Substitutions in a minibinder against a Streptomyces YgjP-like protein

The target is a YgjP-like metallopeptidase domain-containing protein from Streptomyces, possibly a single domain of it.

Target sequence: MGPDLAAEPQAGRAALVDWYCRAGRNWTGHRLQPWAARMGVTEPELDVRDLGDRWGSYRPPQAGASAKGLMSLGWPLFQLPMHLIDYVIAHELAHVKVPGHREDFWRLLRTALPEYEERRADLDELGRRLWMGDVRKTGLNSLYREGSSVPVVATKSPRPTPGGR

Starting binder sequence: NEEEIRDTRLIIGIIKGQIRELKRAKAEAEADDEPDQEYIDDLSGQIEFKEAQLAIFEAYLALLLA

Predicted complex (target, then binder):
Amino acid sequence: MGPDLAAEPQAGRAALVDWYCRAGRNWTGHRLQPWAARMGVTEPELDVRDLGDRWGSYRPPQAGASAKGLMSLGWPLFQLPMHLIDYVIAHELAHVKVPGHREDFWRLLRTALPEYEERRADLDELGRRLWMGDVRKTGLNSLYREGSSVPVVATKSPRPTPGGR
Amino acid sequence: NEEEIRDTRLIIGIIKGQIRELKRAKAEAEADDEPDQEYIDDLSGQIEFKEAQLAIFEAYLALLLA
Repeated sequence: MGPDLAAEPQAGRAALVDWYCRAGRNWTGHRLQPWAARMGVTEPELDVRDLGDRWGSYRPPQAGASAKGLMSLGWPLFQLPMHLIDYVIAHELAHVKVPGHREDFWRLLRTALPEYEERRADLDELGRRLWMGDVRKTGLNSLYREGSSVPVVATKSPRPTPGGR
Repeated sequence: NEEEIRDTRLIIGIIKGQIRELKRAKAEAEADDEPDQEYIDDLSGQIEFKEAQLAIFEAYLALLLA
């Protein structure tokens, strides 16, 4: 019997994940440079892949290797509202300049995204309650039907444009 | 697979809600006395991205139900 997406839901899920990886990378690629410019950091290399239970990560340049670090985003990130996606992008870009999460890191992030504490809290709350590429999360998906009505672009939030906000 | 169908329907509903909110925000931005075209264009790109997400999940649901 040949592959049949309806008969093999896991194969169909793999196709959805692959789409998110490709589409998320393409979309983020257009968004990354303006954010990097806004934050005064060198634009890192980018991929989108399965990061397990992490939204994103940053690996700095290695001695004797690429001059740029690598920013990785977890594909489930792209199921979230835009302002939380932007928070994760900005968070990982801050690591281009500041390893770890000491005051220098939060100062850089606060400058680029003054409402970062609200975004961080929202992401922590949603991340524990939303499907993150694992539909086995218990009960949290029903909450999202109600919570996703929250306007995520109700104001002209910082956009990833050079010299913009 | 009843669980996969249920989860796919849930995700579709979530994406539809996100699109609805983005379209509301775009309409409000377009109605502004001094419209910000860069912001409006950014919202349009966000809507397109979410609509592509919706289309993929609706196609998946159709396959699951076939």

All structures and outcomes here are computed, with binding judged by scoring predicted complexes rather than by measurement.

1. What does Q18Y, in the binder's first helix, do to the starting design? The candidate is predicted to bind far worse. Q18 hydrogen bonds to the backbone of target Q79, whereas tyrosine rests against target P81 and V153. The binder moves, and its I56 reaches target P3, but its Q53 loses a hydrogen bond to target Y20. The new nonpolar contacts apparently cannot replace the polar ones.

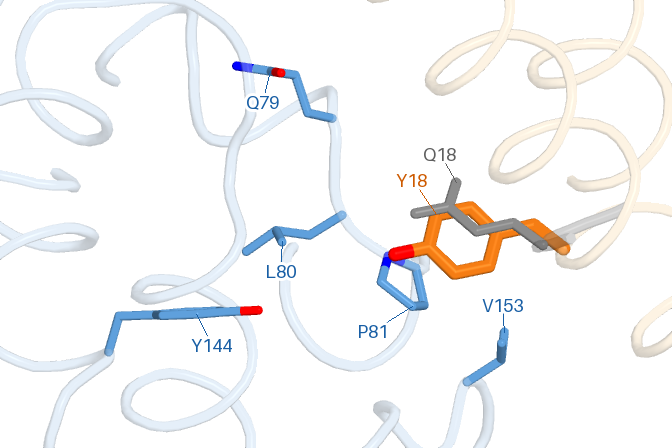
Q18Y near target Q79, P81 and V153, with the old side chain in gray, the new one in orange and target residues in blue. Each close-up shows one of several predicted models, with close polar atoms joined by dashes; a bond that most other predictions lack is treated as absent in the text.

2. How does Q53M, in the second helix, compare with the starting design? It ranks far lower. Q53 lies against target W19 and Y20 and hydrogen bonds to Y20 and the F78 backbone. Methionine touches all these aromatic residues but makes neither bond, and the binder repositions, bringing its L63 to target A6. Filling this space seems insufficient without glutamine's amide.

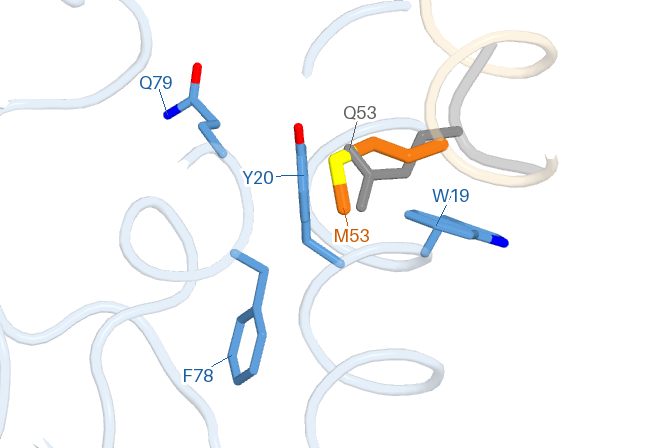
Q53M with target W19, Y20, F78 and Q79.

3. What happens when F49Y adds a hydroxyl to a ring on the second helix? Predicted binding is greatly reduced. F49 sits among target A23, W27 and F78, while the tyrosine candidate cannot be placed reliably on the target. This hydrophobic site may offer the hydroxyl neither room nor a partner.

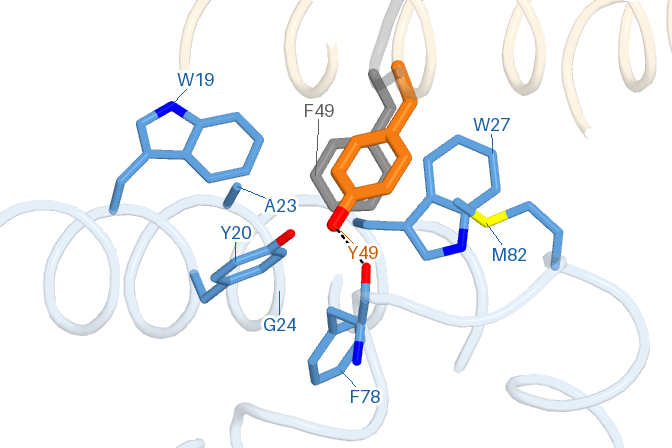
F49Y with target A23, W27, F78 and M82.

4. How does the small, branched side chain of Q53V fare? It is far inferior by the score. Valine keeps contact with target W19 and Y20 but cannot form glutamine's hydrogen bonds, and the binder settles differently. Similar results from long and short nonpolar side chains point to the missing bonds more than to size.

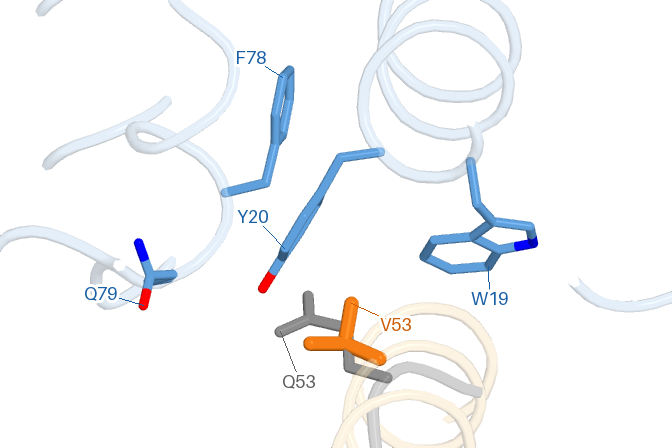
Q53V with target W19, Y20, F78 and Q79.

5. What comes of L10V/D32N, in the first helix and the connecting loop? This candidate is predicted to bind better and becomes the current lead, so both substitutions carry forward. L10 only grazes target N141, and in this comparison V10, D32 and N32 have no consistent target contact. The binder reorients, and its L63 meets target A6. These contacts do not explain the gain, and neither substitution can be credited alone.

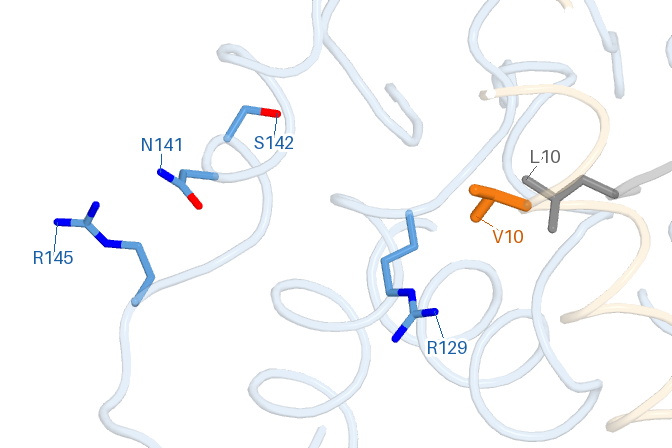
L10V with target R129, N141, S142 and R145.

6. How does Q53P affect the current lead? The candidate ranks lower. Proline still touches target W19 and Y20, but the hydrogen bonds to Y20 and the F78 backbone disappear, which probably accounts for the decline. Proline also tends to disrupt helices, yet the drop is milder than methionine or valine caused in the starting design, a difference the contacts leave unexplained.

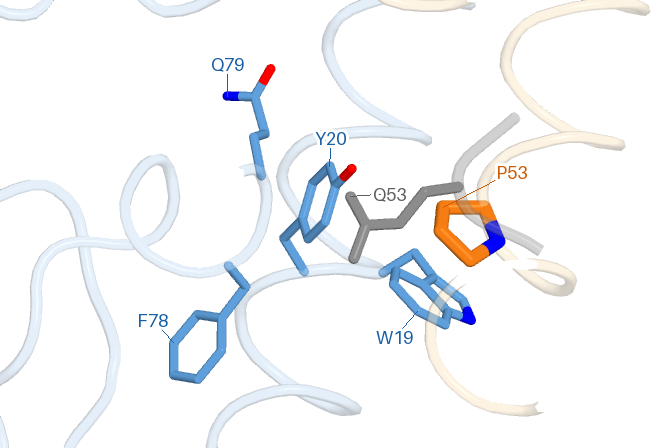
Q53P with target W19, Y20, F78 and Q79.

7. What is the effect of I11E, which puts a charge on the first helix? Predicted binding falls sharply. I11 has no persistent target contact in the current lead, and glutamate only brushes target Q79. The binder is displaced, however: its K50 and Q53 lose their hydrogen bonds to the target F78 backbone, and its A52 leaves target W19. A charge here may disturb how the whole binder is seated.

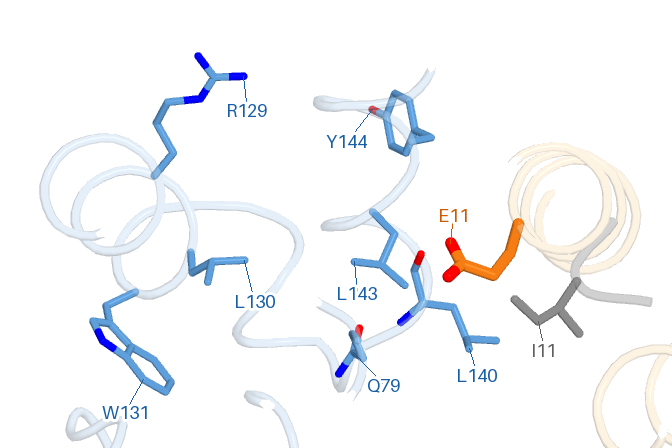
I11E with target Q79, L130, W131 and L140.

8. Where does Y39E/Q53W, both in the second helix, rank? It ranks far below the current lead, and no dependable binding arrangement emerges. Y39 has no stable target contact in the lead, while Q53 holds target Y20 and the F78 backbone through hydrogen bonds. Bulky tryptophan is the likelier cause, given the other results at position 53, but the pair does not isolate it.

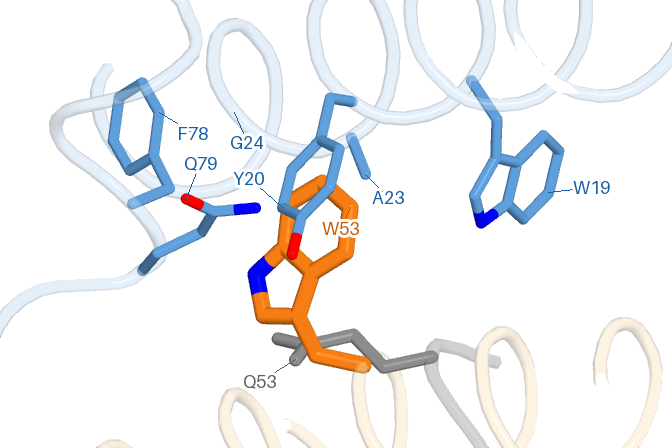
Q53W with target W19, Y20, F78 and Q79.

9. What follows from Q53Y/F57I, a helical turn apart? The candidate is predicted to bind much worse. Tyrosine contacts target Y20, F78 and Q79 without reproducing glutamine's hydrogen bonds. F57 rests on target L16 and Y20, whereas isoleucine only skims them, along with Q79 and M132. Binder F49 gains target G24 and binder I56 gains target P3, evidently without compensating. Either substitution could contribute to the loss.

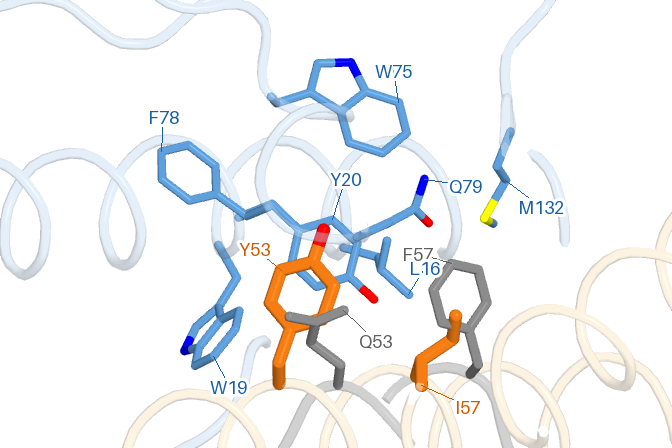
Q53Y/F57I with target L16, W19, Y20, F78, Q79 and M132.

10. How does Y60E, late in the second helix, perform? It is far inferior by the score. Y60 covers target G12, R13 and L16, and with glutamate the modelled complex becomes uncertain. Although an acid might pair with R13, this patch seems to need a broad ring, which can lie close to the side-chain-free glycine and shield the leucine.

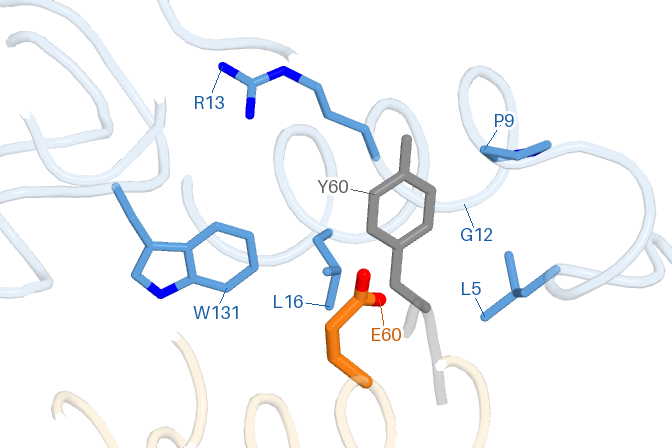
Y60E with target G12, R13 and L16.

11. What does F57L, also in the second helix, change? Predicted binding is improved, and the candidate becomes the current lead, adding L57 to V10 and N32. Phenylalanine touches target L16 and Y20, and leucine retains only L16. The binder adjusts its position, bringing its I15 against target Q79. A smaller hydrophobic side chain that suits helices may let the rest of the interface settle more favorably.

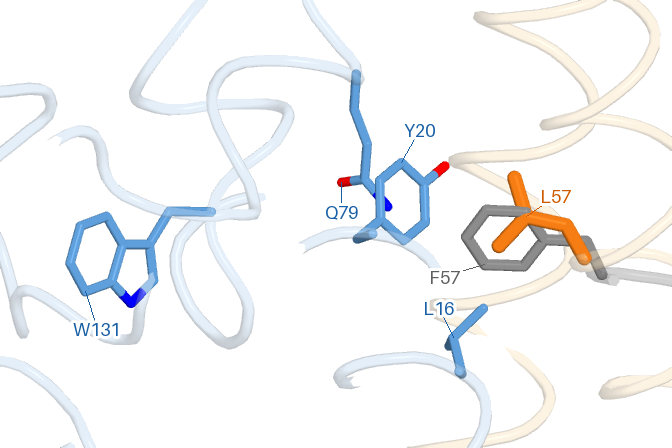
F57L with target L16, Y20, Q79 and W131.

12. How does D42Y/Y60Q, near opposite ends of the second helix, compare? It ranks far lower, with no trustworthy placement on the target. Tyrosine cannot make the salt bridge between D42 and target R31, and glutamine lacks the ring that Y60 lays over target G12, R13 and L16. Both losses are plausible causes, and their shares cannot be separated.

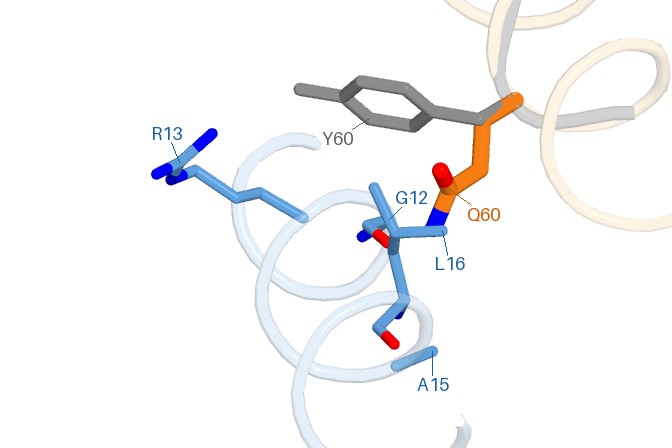
Y60Q with target G12, R13, A15 and L16, the variant being laid onto the earlier design's pose.

13. What results from E3D/A52K, one in each helix? The candidate is predicted to bind worse. E3 forms a salt bridge with target R136 that aspartate does not keep, perhaps because it is shorter. Lysine maintains alanine's contact with target W19, though it brings a charge near that ring. New contacts, binder I11 with target L130 and binder F49 with target G24, do not offset the cost, which could come from either substitution.

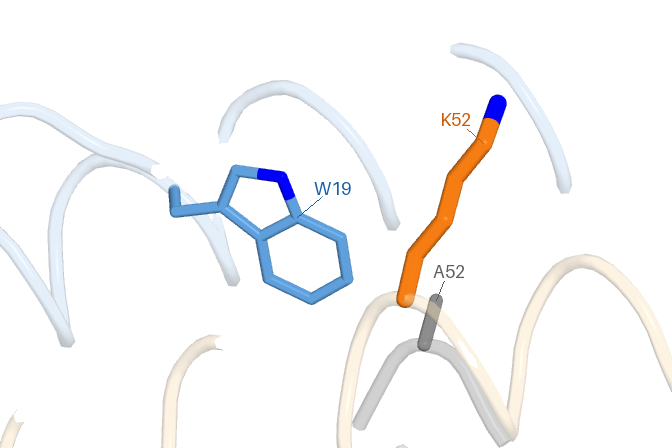
A52K beside target W19.

14. What about R6Y/F49K, in the first and second helices? Predicted binding is greatly reduced, and the binder's location becomes unclear. R6 has no regular target contact, but F49 nestles among target A23, W27, F78 and M82. A charged lysine in that hydrophobic site probably does most of the damage, although R6Y is not tested alone.

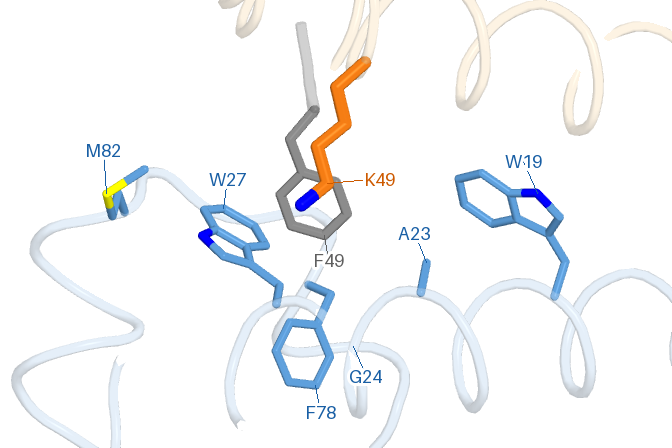
F49K with target A23, W27, F78 and M82.

15. How do the nonpolar side chains of Q18F/K50L fare, one on each helix? The pair is far inferior by the score and yields no convincing complex. In the current lead, Q18 bonds to the backbone of target Q79 and touches P81, while K50 bonds to the backbone of target F78 and L80 and lies along M82. Neither new side chain can hydrogen bond, so together they probably release this stretch of target backbone.

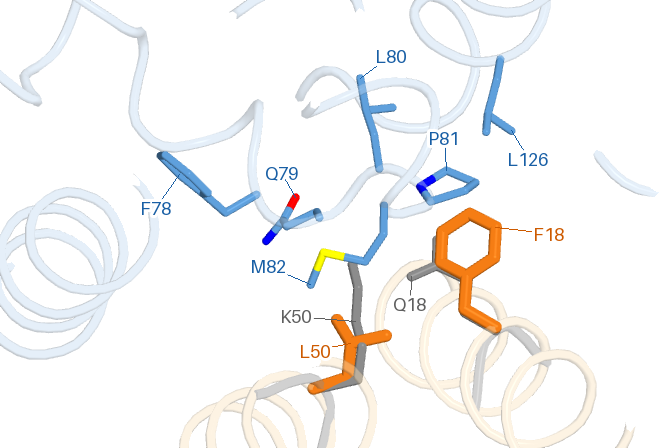
Q18F/K50L with target F78, Q79, L80, P81 and M82, the variant being laid onto the earlier design's pose.

16. What does Q18L do on its own? It ranks lower than the current lead. Leucine preserves the contact with target P81 but gives up the hydrogen bond to the Q79 backbone. Because leucine is close to glutamine in size, this suggests that the bond itself matters. The larger drop with tyrosine may reflect added bulk.

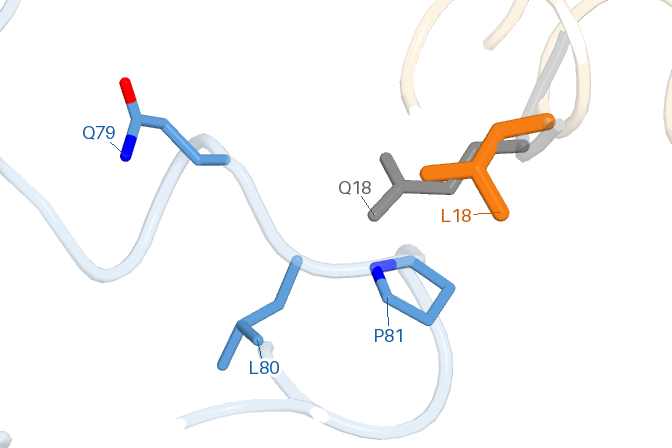
Q18L with target Q79, L80 and P81.

17. What is the outcome of Y60K/L63F, toward the binder's C-terminus? The candidate is predicted to bind far worse, and its position on the target is unresolved. L63 makes only glancing contact with target G12, while Y60 spans target G12, R13 and L16. Lysine removes the ring and may be repelled by R13. That fits the result for Y60E, though L63F may contribute too.

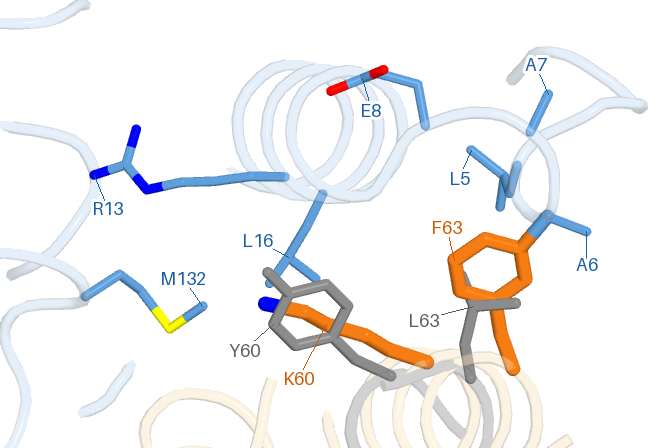
Y60K/L63F with target A6, R13 and L16.

18. How does I14F/I56E, in the first and second helices, compare? Predicted binding is essentially unchanged, so the current lead stays. I14 lightly touches target L130 and L140, whereas phenylalanine lies against target L80, P81, L126 and V150 as the binder shifts. I56 contacts target L16 and W19, and glutamate keeps only W19. A gain at position 14 may cancel a loss at 56, or both may be nearly neutral.

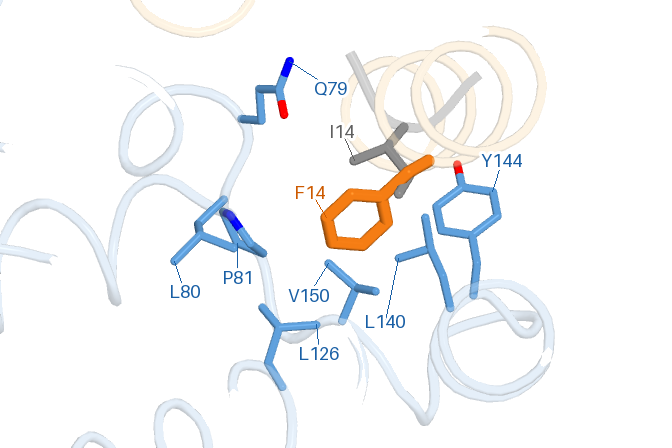
I14F with target L80, P81, L126, L140 and V150.

The best design overall is candidate 11, carrying L10V/D32N/F57L. It ranks far higher than the starting design, and its interface is predicted with confidence.

Final binder sequence: NEEEIRDTRVIIGIIKGQIRELKRAKAEAEANDEPDQEYIDDLSGQIEFKEAQLAILEAYLALLLA

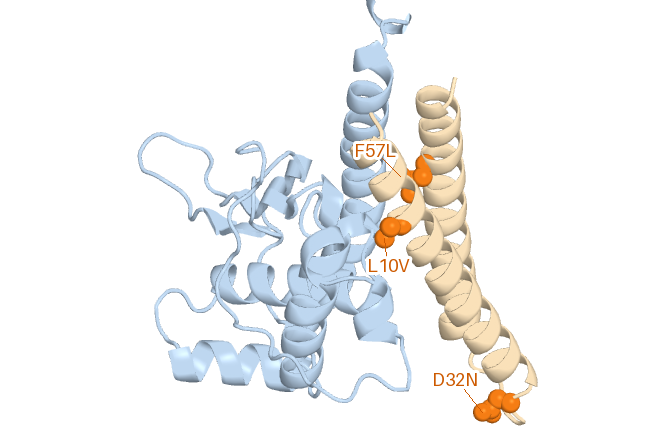
The whole final complex, with the target in pale blue, the binder in pale orange and the side chains that differ from the start as orange spheres.

The predictions favor a binder whose second helix lays hydrophobic side chains along the target: phenylalanine at 49 among target A23, W27, F78 and M82, tyrosine at 60 over target G12, R13 and L16, and leucine rather than phenylalanine at 57 against target L16. Binder A52 and I56 cover target W19, though their requirements are less certain. On the first helix of the final model, I11 and I15 meet target Q79, and V10 meets target V135.

The predictions also favor precise polar contacts. Glutamine at 53 bonds to target Y20 and the F78 backbone, and glutamine at 18 to the Q79 backbone. Binder K50 bonds to the target F78 and L80 backbone, and binder E3, E4 and D42 pair with target R136, R13 and R31, respectively, although none of these is tested alone. The changes to avoid are replacing either glutamine with a nonpolar or aromatic side chain, adding a hydroxyl or probably a charge at 49, removing the ring at 60, and placing an acid at 11.